# Tuning a minibinder against an antibiotic biosynthesis monooxygenase

The target was an antibiotic biosynthesis monooxygenase from Actinomycetes.

Target sequence: MTDVREPTVRTWSATADAEGAGNYIRYFTGTLLPELRKLPGFEGAYLLRRDLDGNGTVELTAHTFWASPAAIRAFAGDDITVAIVEPEARAMLLEFDRAATHRSVAADARG

Starting binder sequence: GLMSVPEAARELRELVKRGEMTEEQLPIVLALVEYRDARRQYARLRAAGAPPSAYAEEAGDIRRFERFFKRVDLRLARPFLARFLGQ

Structure prediction before any mutation:
Amino acid sequence: MTDVREPTVRTWSATADAEGAGNYIRYFTGTLLPELRKLPGFEGAYLLRRDLDGNGTVELTAHTFWASPAAIRAFAGDDITVAIVEPEARAMLLEFDRAATHRSVAADARG
Amino acid sequence: GLMSVPEAARELRELVKRGEMTEEQLPIVLALVEYRDARRQYARLRAAGAPPSAYAEEAGDIRRFERFFKRVDLRLARPFLARFLGQ
């Protein structure tokens, strides 16, 4: 039986100071993303940043793209709403979501 | 009492800024504080008779911390154990 394609975006957010944000971006691109690319059904990611008012606080939001919720289970386990944040990443952040949210892709115009 | 995770995180970051702790030491000490907190919460929920689903997050965190400790030199945390962990 072939898994049904149900394109899904997994979203997670955190805050950091400027140094922590830079460290997290390097961690995301150099460590986390290569690990994600090994997983069947991983289709890509955006890591977005927004500088918040008040010196140096940065919001980071990751959107990861997956072929289906089933593919996410290989990364996040049976309860996909549980955020996966490794200890080295936690040290870079001020606060972070303990849960991830998921949305079906209703339209995709990126090409 | 014992220092909270947010309080510990603030103090650790200050130590790094002052040059009293290295950037390599910070994540190790913080992870030890978080690990202690997760293990205490896990034990509390189990003793209270909570269903396994109620402490699944703690169990996952504990496993992640234990893997991390295998990857790092825990001796680097030694100078800070008394202050942050009461050891």
């Amino acid at each position: 039986m072939t898994d049904v394609r149900e394109p899904t975006v997994r979203t997670w957010s955190a805050t950091a100071d400027a140094e922590g944000a830079g460290n997290y971006i390097r961690y995301f691109t150099g460590t986390l993303l290569p690990e994600l690319r090994k997983l069947p059904g991983f289709e890509g990611a955006y890591l977005l940043r927004r500088d918040l008012d008040g010196n140096g606080t940065v919001e980071l939001t990751a959107h990861t793209f997956w072929a289906s919720p089933a593919a996410i289970r290989a990364f996040a386990g049976d309860d996909i709403t549980v955020a996966i944040v490794e200890p080295e990443a936690r040290a870079m952040l001020l606060e972070f979501d303990r849960a991830a949210t998921h949305r079906s892709v209703a339209a995709d115009a990126r090409g | 009492g014992l220092m909270s995770v947010p309080e510990a995180a603030r103090e650790l970051r200050e130590l790094v800024k002052r040059g009293e702790m290295t950037e390599e030491q910070l994540p190790i000490v913080l992870a030890l504080v978080e690990y202690r907190d997760a293990r205490r919460q896990y034990a509390r929920l189990r003793a209270a008779g909570a269903p396994p689903s109620a402490y699944a997050e703690e169990a996952g965190d504990i496993r992640r911390f234990e893997r991390f400790f295998k990857r790092v030199d825990l001796r680097l945390a030694r100078p800070f154990l008394a202050r942050f962990l009461g050891q």

All structures and binding outcomes here were predicted by computation, not measured.

## 1. L26H

L26H yielded a binder predicted to grip the target far more firmly than the starting design. Position 26, in the binder's second helix, rested against target A91 both as leucine and as histidine. Elsewhere, binder L30 gained contact with target R90, while binder R13 lost its hydrogen bond to the backbone of target L93. The flatter, more polar histidine may have let the helix settle differently, although the contacts did not fully explain so large a gain. This became the working design.

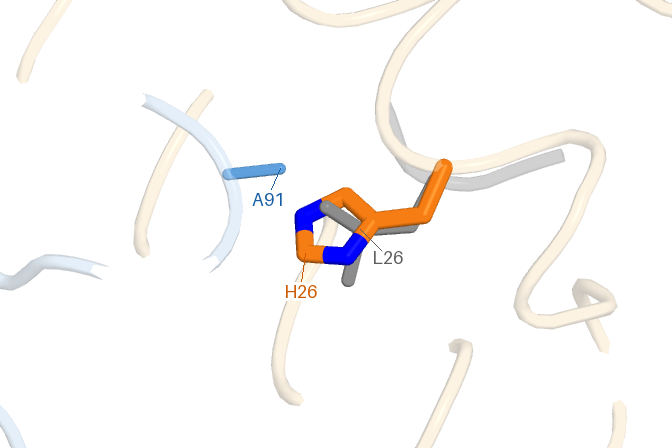
L26H beside target A91, with the old side chain in gray, the new one in orange and the target in blue. Throughout, dashed lines are the polar contacts of just the one model drawn; a bond that most other predictions lack is treated as absent in the text.

## 2. A9K

The design carrying A9K roughly matched the working design in predicted binding. Alanine, in the binder's first helix, had made no lasting contact with the target, whereas the longer lysine formed a hydrogen bond to the backbone of target L94. The cost of ordering a flexible side chain and stripping away its water may have offset that bond. A9 was kept.

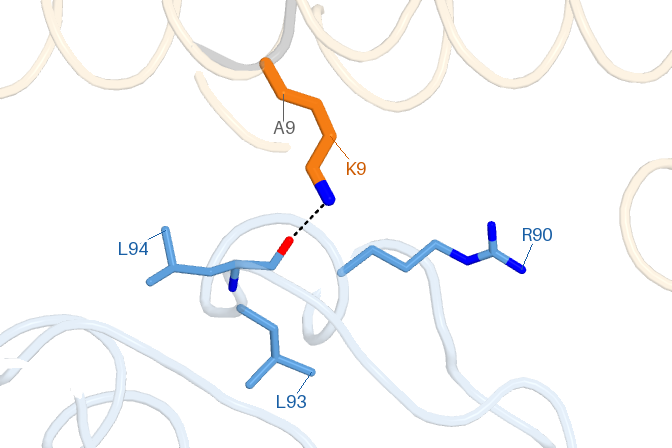
A9K with target R90, L93 and L94.

## 3. E34Q, D61Y and F68L

For E34Q, D61Y and F68L together, the computed verdict was greatly reduced binding. Binder E34 had formed a salt bridge with target R90, D61 had paired with target R90 and R98, and F68 had lain against target P87 and E88. The variant could not be placed reliably on the target. Losing negative charge opposite the arginines was a plausible cause, but this design could not separate the mutations. None was retained.

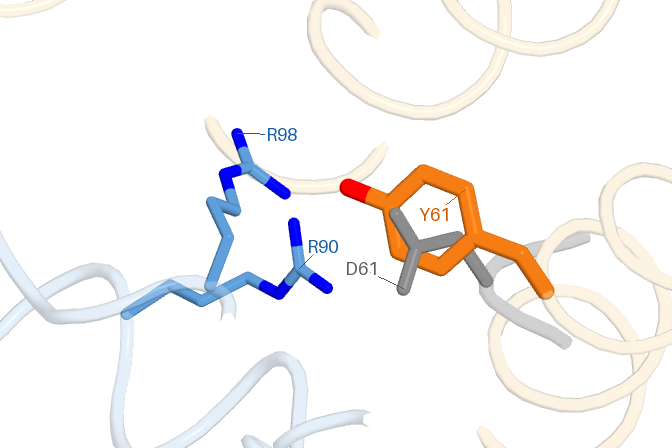
D61Y with target R90 and R98, the variant overlaid on the earlier design's pose.

## 4. P27I

The P27I mutation reduced predicted affinity for the target. Proline and isoleucine both touched target A91 from the binder's second helix, so the contacts offered no explanation. Proline is often comfortable near the beginning of a helix, and its compact ring may have suited this spot better than a branched side chain. P27 stayed.

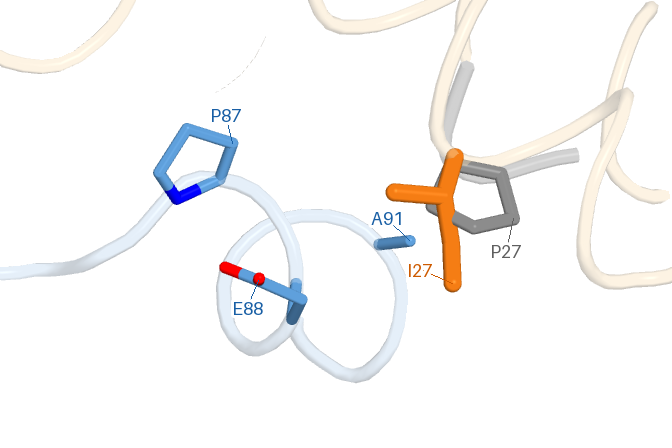
P27I with target P87, E88 and A91.

## 5. R64Y

With R64Y present, the binder's modelled hold on the target loosened sharply. Arginine, in the binder's third helix, had leaned on target I84 and E86 while sitting close to the like charge of target R90. Tyrosine removed that charge, yet no dependable binding arrangement emerged. Its rigid ring may have fitted poorly where a flexible chain could follow the surface. The mutation was dropped.

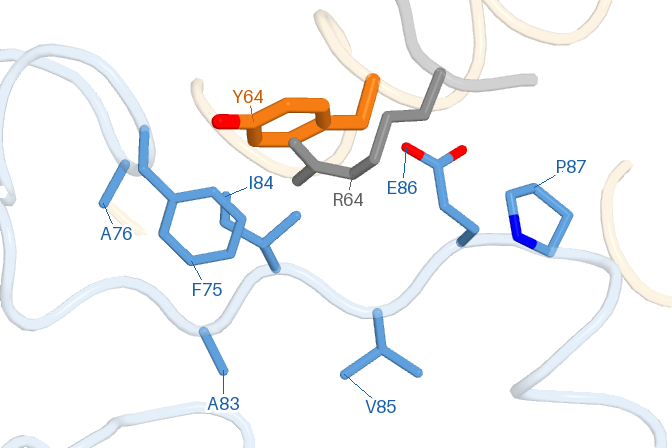
R64Y with target residues including I84, V85, E86 and P87.

## 6. D61Y

D61Y, applied alone, yielded a far looser binder in the prediction. Aspartate, in the binder's third helix, had made salt bridges with target R90 and R98; with tyrosine, the binder's placement became uncertain. A small acid probably suited these arginines much better than a bulky, neutral ring. This mutation could by itself have accounted for design 3, leaving the effects of E34Q and F68L unresolved. D61 was kept.

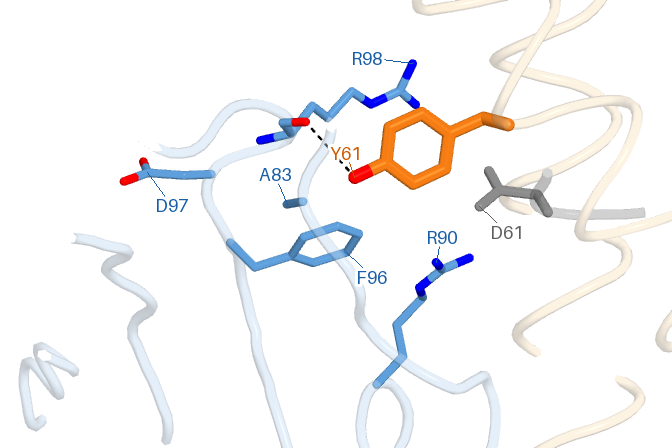
D61Y with target A83, R90, F96, D97 and R98.

## 7. H26S, E57P and F68W

H26S, E57P and F68W produced a binder expected to grip far less firmly than the working design. Previously, binder H26 had touched target A91, E57 had lain against target R98 and formed a salt bridge with it, and F68 had covered target P87 and E88. No trustworthy complex was obtained afterward. Serine shortened a side chain, proline removed a charge and could have distorted the third helix, and tryptophan added bulk. Any of them might have contributed, and all were discarded.

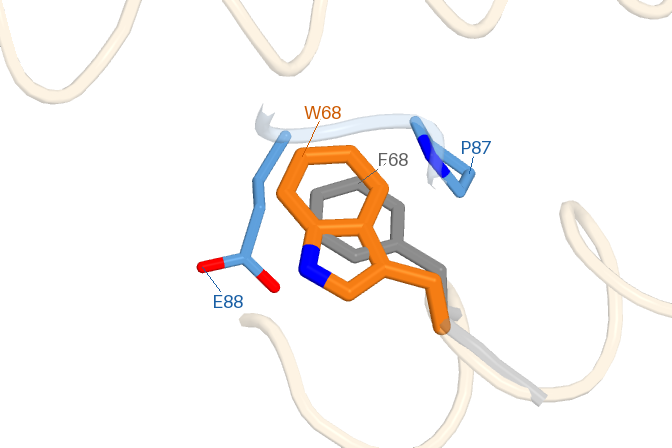
F68W with target P87 and E88.

## 8. F65L

The F65L design underperformed the working design in computed binding. Phenylalanine, in the binder's third helix, had pressed against target P87 and R90, whereas leucine kept no consistent contact. Binder R64 also lost touch with target I84, and a new salt bridge between binder R71 and target E86 did not compensate. Leucine apparently lacked the reach of the ring, so F65 stayed.

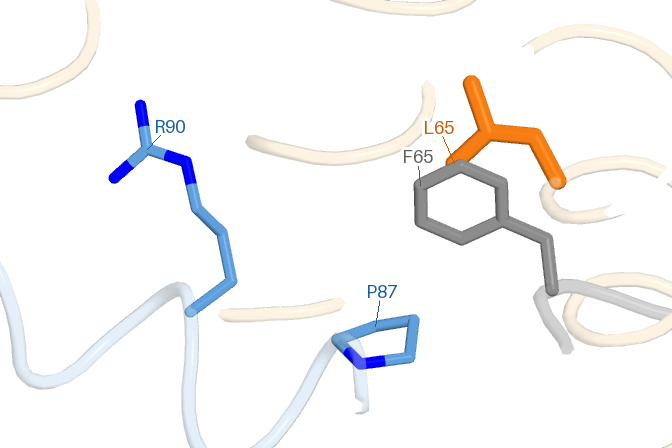
F65L with target P87 and R90.

## 9. R13I

The predicted verdict on R13I was much weaker binding. Both side chains met target L94 from the binder's first helix, and binder E57 even gained contact with target V82, so the contacts did not explain the loss. Arginine's length or charge may have mattered in some less direct way. R13 was retained.

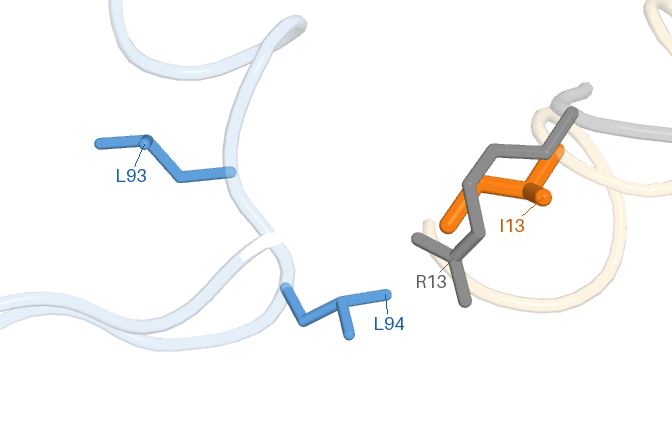
R13I with target L93 and L94.

## 10. R13L, H26M and D61Y

Combining R13L, H26M and D61Y greatly reduced modelled affinity. Binder R13 and H26 had touched target L94 and A91, respectively, and binder D61 had paired with target R90 and R98. The variant's position was too uncertain to assign new contacts. Because D61Y alone had caused a large predicted loss, this result said little about leucine at 13 or methionine at 26. The working design was unchanged.

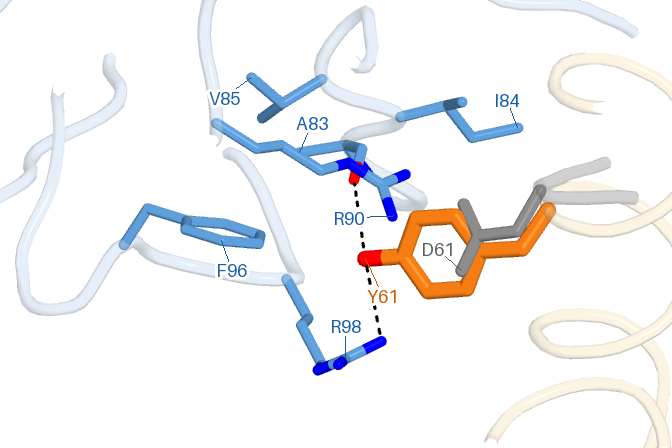
D61Y with target residues including I84, R90, F96 and R98.

## 11. F68H

With F68H in place, the binder's predicted hold loosened greatly. Phenylalanine, in the binder's third helix, had rested on target P87 and E88, but the histidine variant found no well-defined seat. Aromatic rings often stack favorably against proline, and the smaller, more polar histidine was probably a poorer partner for target P87. F68 remained.

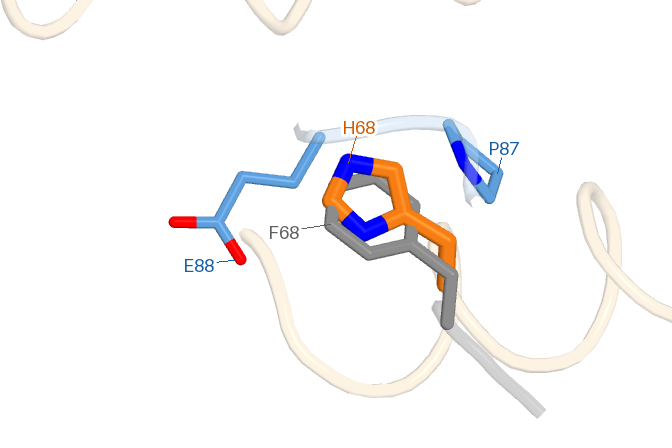
F68H with target P87 and E88.

## 12. E23R, R64M and R71K

E23R, R64M and R71K, applied together, yielded a binder predicted to be tighter than the working design. In a binder loop, E23 had faced the like charge of target E19, and arginine turned that encounter into a salt bridge. In the third helix, M64 preserved contact with target I84 and E86, added P87 and removed the positive charge near target R90. Unlike the earlier tyrosine, methionine was flexible as well as neutral.

Meanwhile, binder K71 lacked the salt bridge that arginine had made with target E88, and binder F65 lost contact with target R90. Relief of charge repulsion plausibly outweighed these losses, although no single mutation could be credited. All three entered the working design.

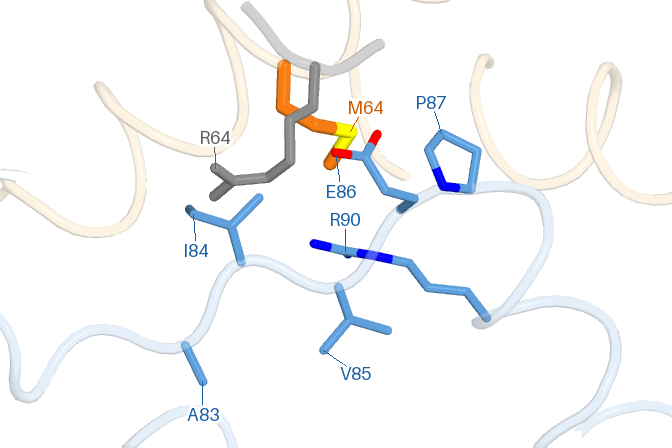
R64M with target residues including I84, E86, P87 and R90.

## 13. G60I

G60I gave a binder computed to grip the target more firmly than the working design. Glycine, in the binder's third helix, had made no stable contact, while isoleucine reached target I84. Binder K71 also gained a salt bridge with target E88. Burying hydrophobic surface probably helped, and replacing glycine may have steadied the helix. G60I was carried forward.

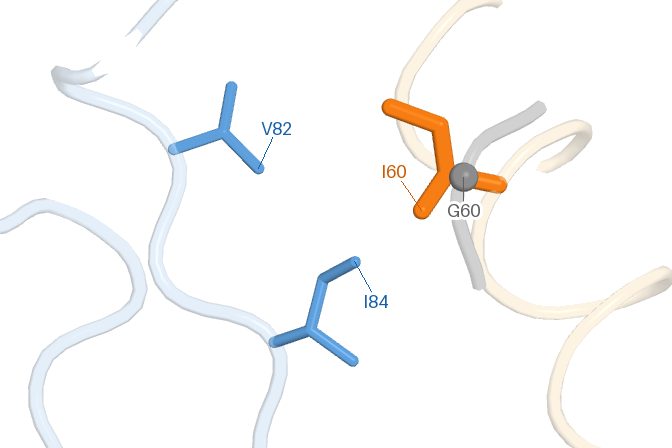
G60I with target V82 and I84.

## 14. F68M

The F68M design fell far short of the working design in predicted binding. Methionine kept phenylalanine's contact with target P87 but not with E88. Other losses followed: binder A31 parted from target P87, binder M64 from target I84, and binder K71 from its salt bridge with target E88. Together with F68H, this suggested that the position needed both a flat ring and a nonpolar surface. F68 was kept.

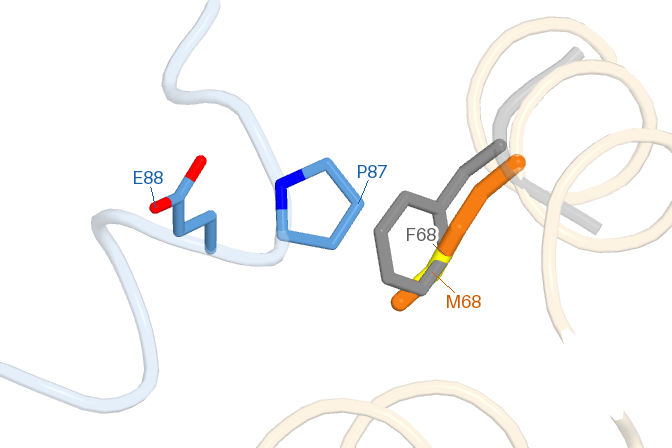
F68M with target P87 and E88.

## 15. E34D

The computed verdict on E34D was essentially unchanged binding. Glutamate and aspartate each formed a salt bridge from the binder's second helix to target R90. The long, flexible arginine could presumably accommodate the shorter acid. The working design retained E34.

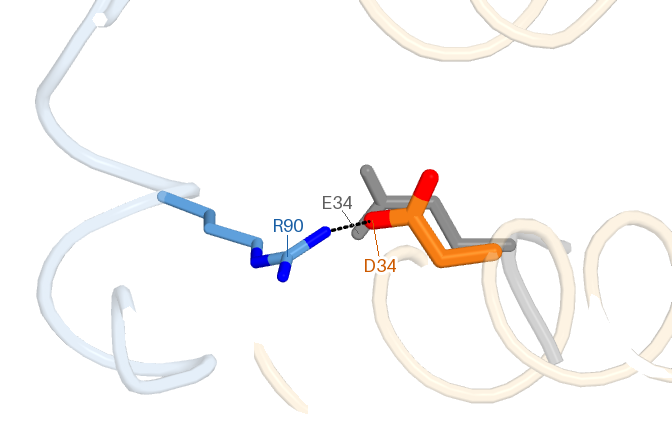
E34D with target R90.

## 16. R23Q

The R23Q mutation was about neutral with respect to predicted affinity. In the binder's loop, glutamine replaced arginine's salt bridge to target E19 with a hydrogen bond. A positive charge therefore seemed unnecessary, and any benefit from E23R in design 12 may have come mostly from removing repulsion. R23 stayed.

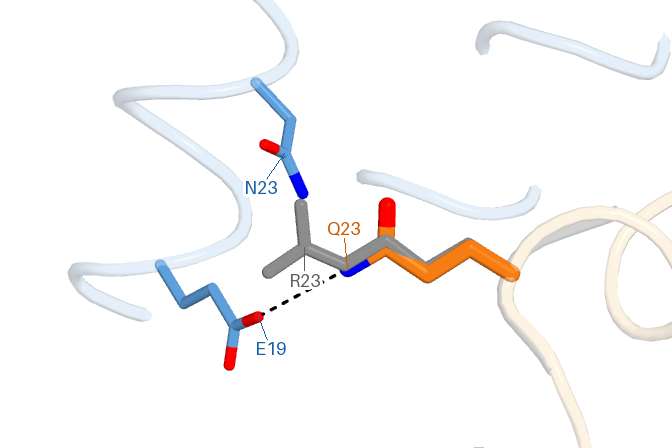
R23Q with target E19 and N23.

## The final design

The best design was design 13, which carried E23R, L26H, G60I, R64M and R71K. It was predicted to bind far better than the starting design, and its interface was modelled with confidence.

Final binder sequence: GLMSVPEAARELRELVKRGEMTREQHPIVLALVEYRDARRQYARLRAAGAPPSAYAEEAIDIRMFERFFKKVDLRLARPFLARFLGQ

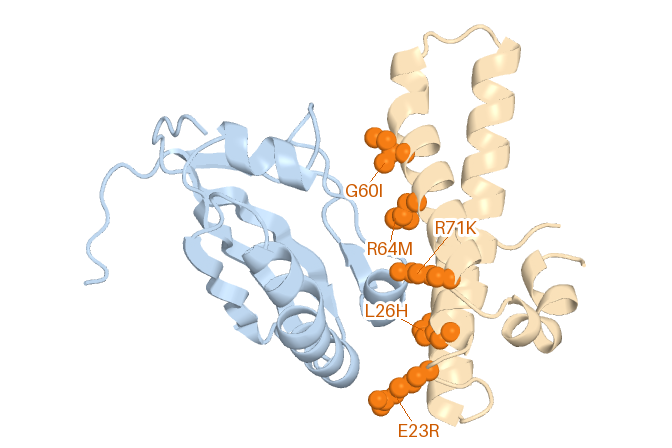
The final complex, with the target in pale blue, the binder in pale orange and side chains that differ from the start as orange spheres.

## What this target wants from a binder

The predictions favored acids facing the target's arginines: aspartate at binder position 61 for R90 and R98, and either glutamate or aspartate at 34 for R90. They also favored phenylalanines at binder positions 65 and 68 against target P87, and isoleucine at 60 against target I84. Flexible, neutral methionine at 64 appeared to suit the same patch, although it was tested only in combination.

Around target A91, the preferred binder residues were H26 and P27, accompanied by L30, which was never varied. Arginine was strongly preferred over isoleucine at binder position 13, beside target L94. Opposite target E19, arginine and glutamine served about equally at 23, while either arginine or lysine at 71 could pair with target E88.

The predictions argued against tyrosine at binder positions 61 or 64, isoleucine at 27, leucine at 65, and histidine or methionine at 68. Overall, they favored closely fitted nonpolar side chains over target I84 and P87, with complementary charges alongside.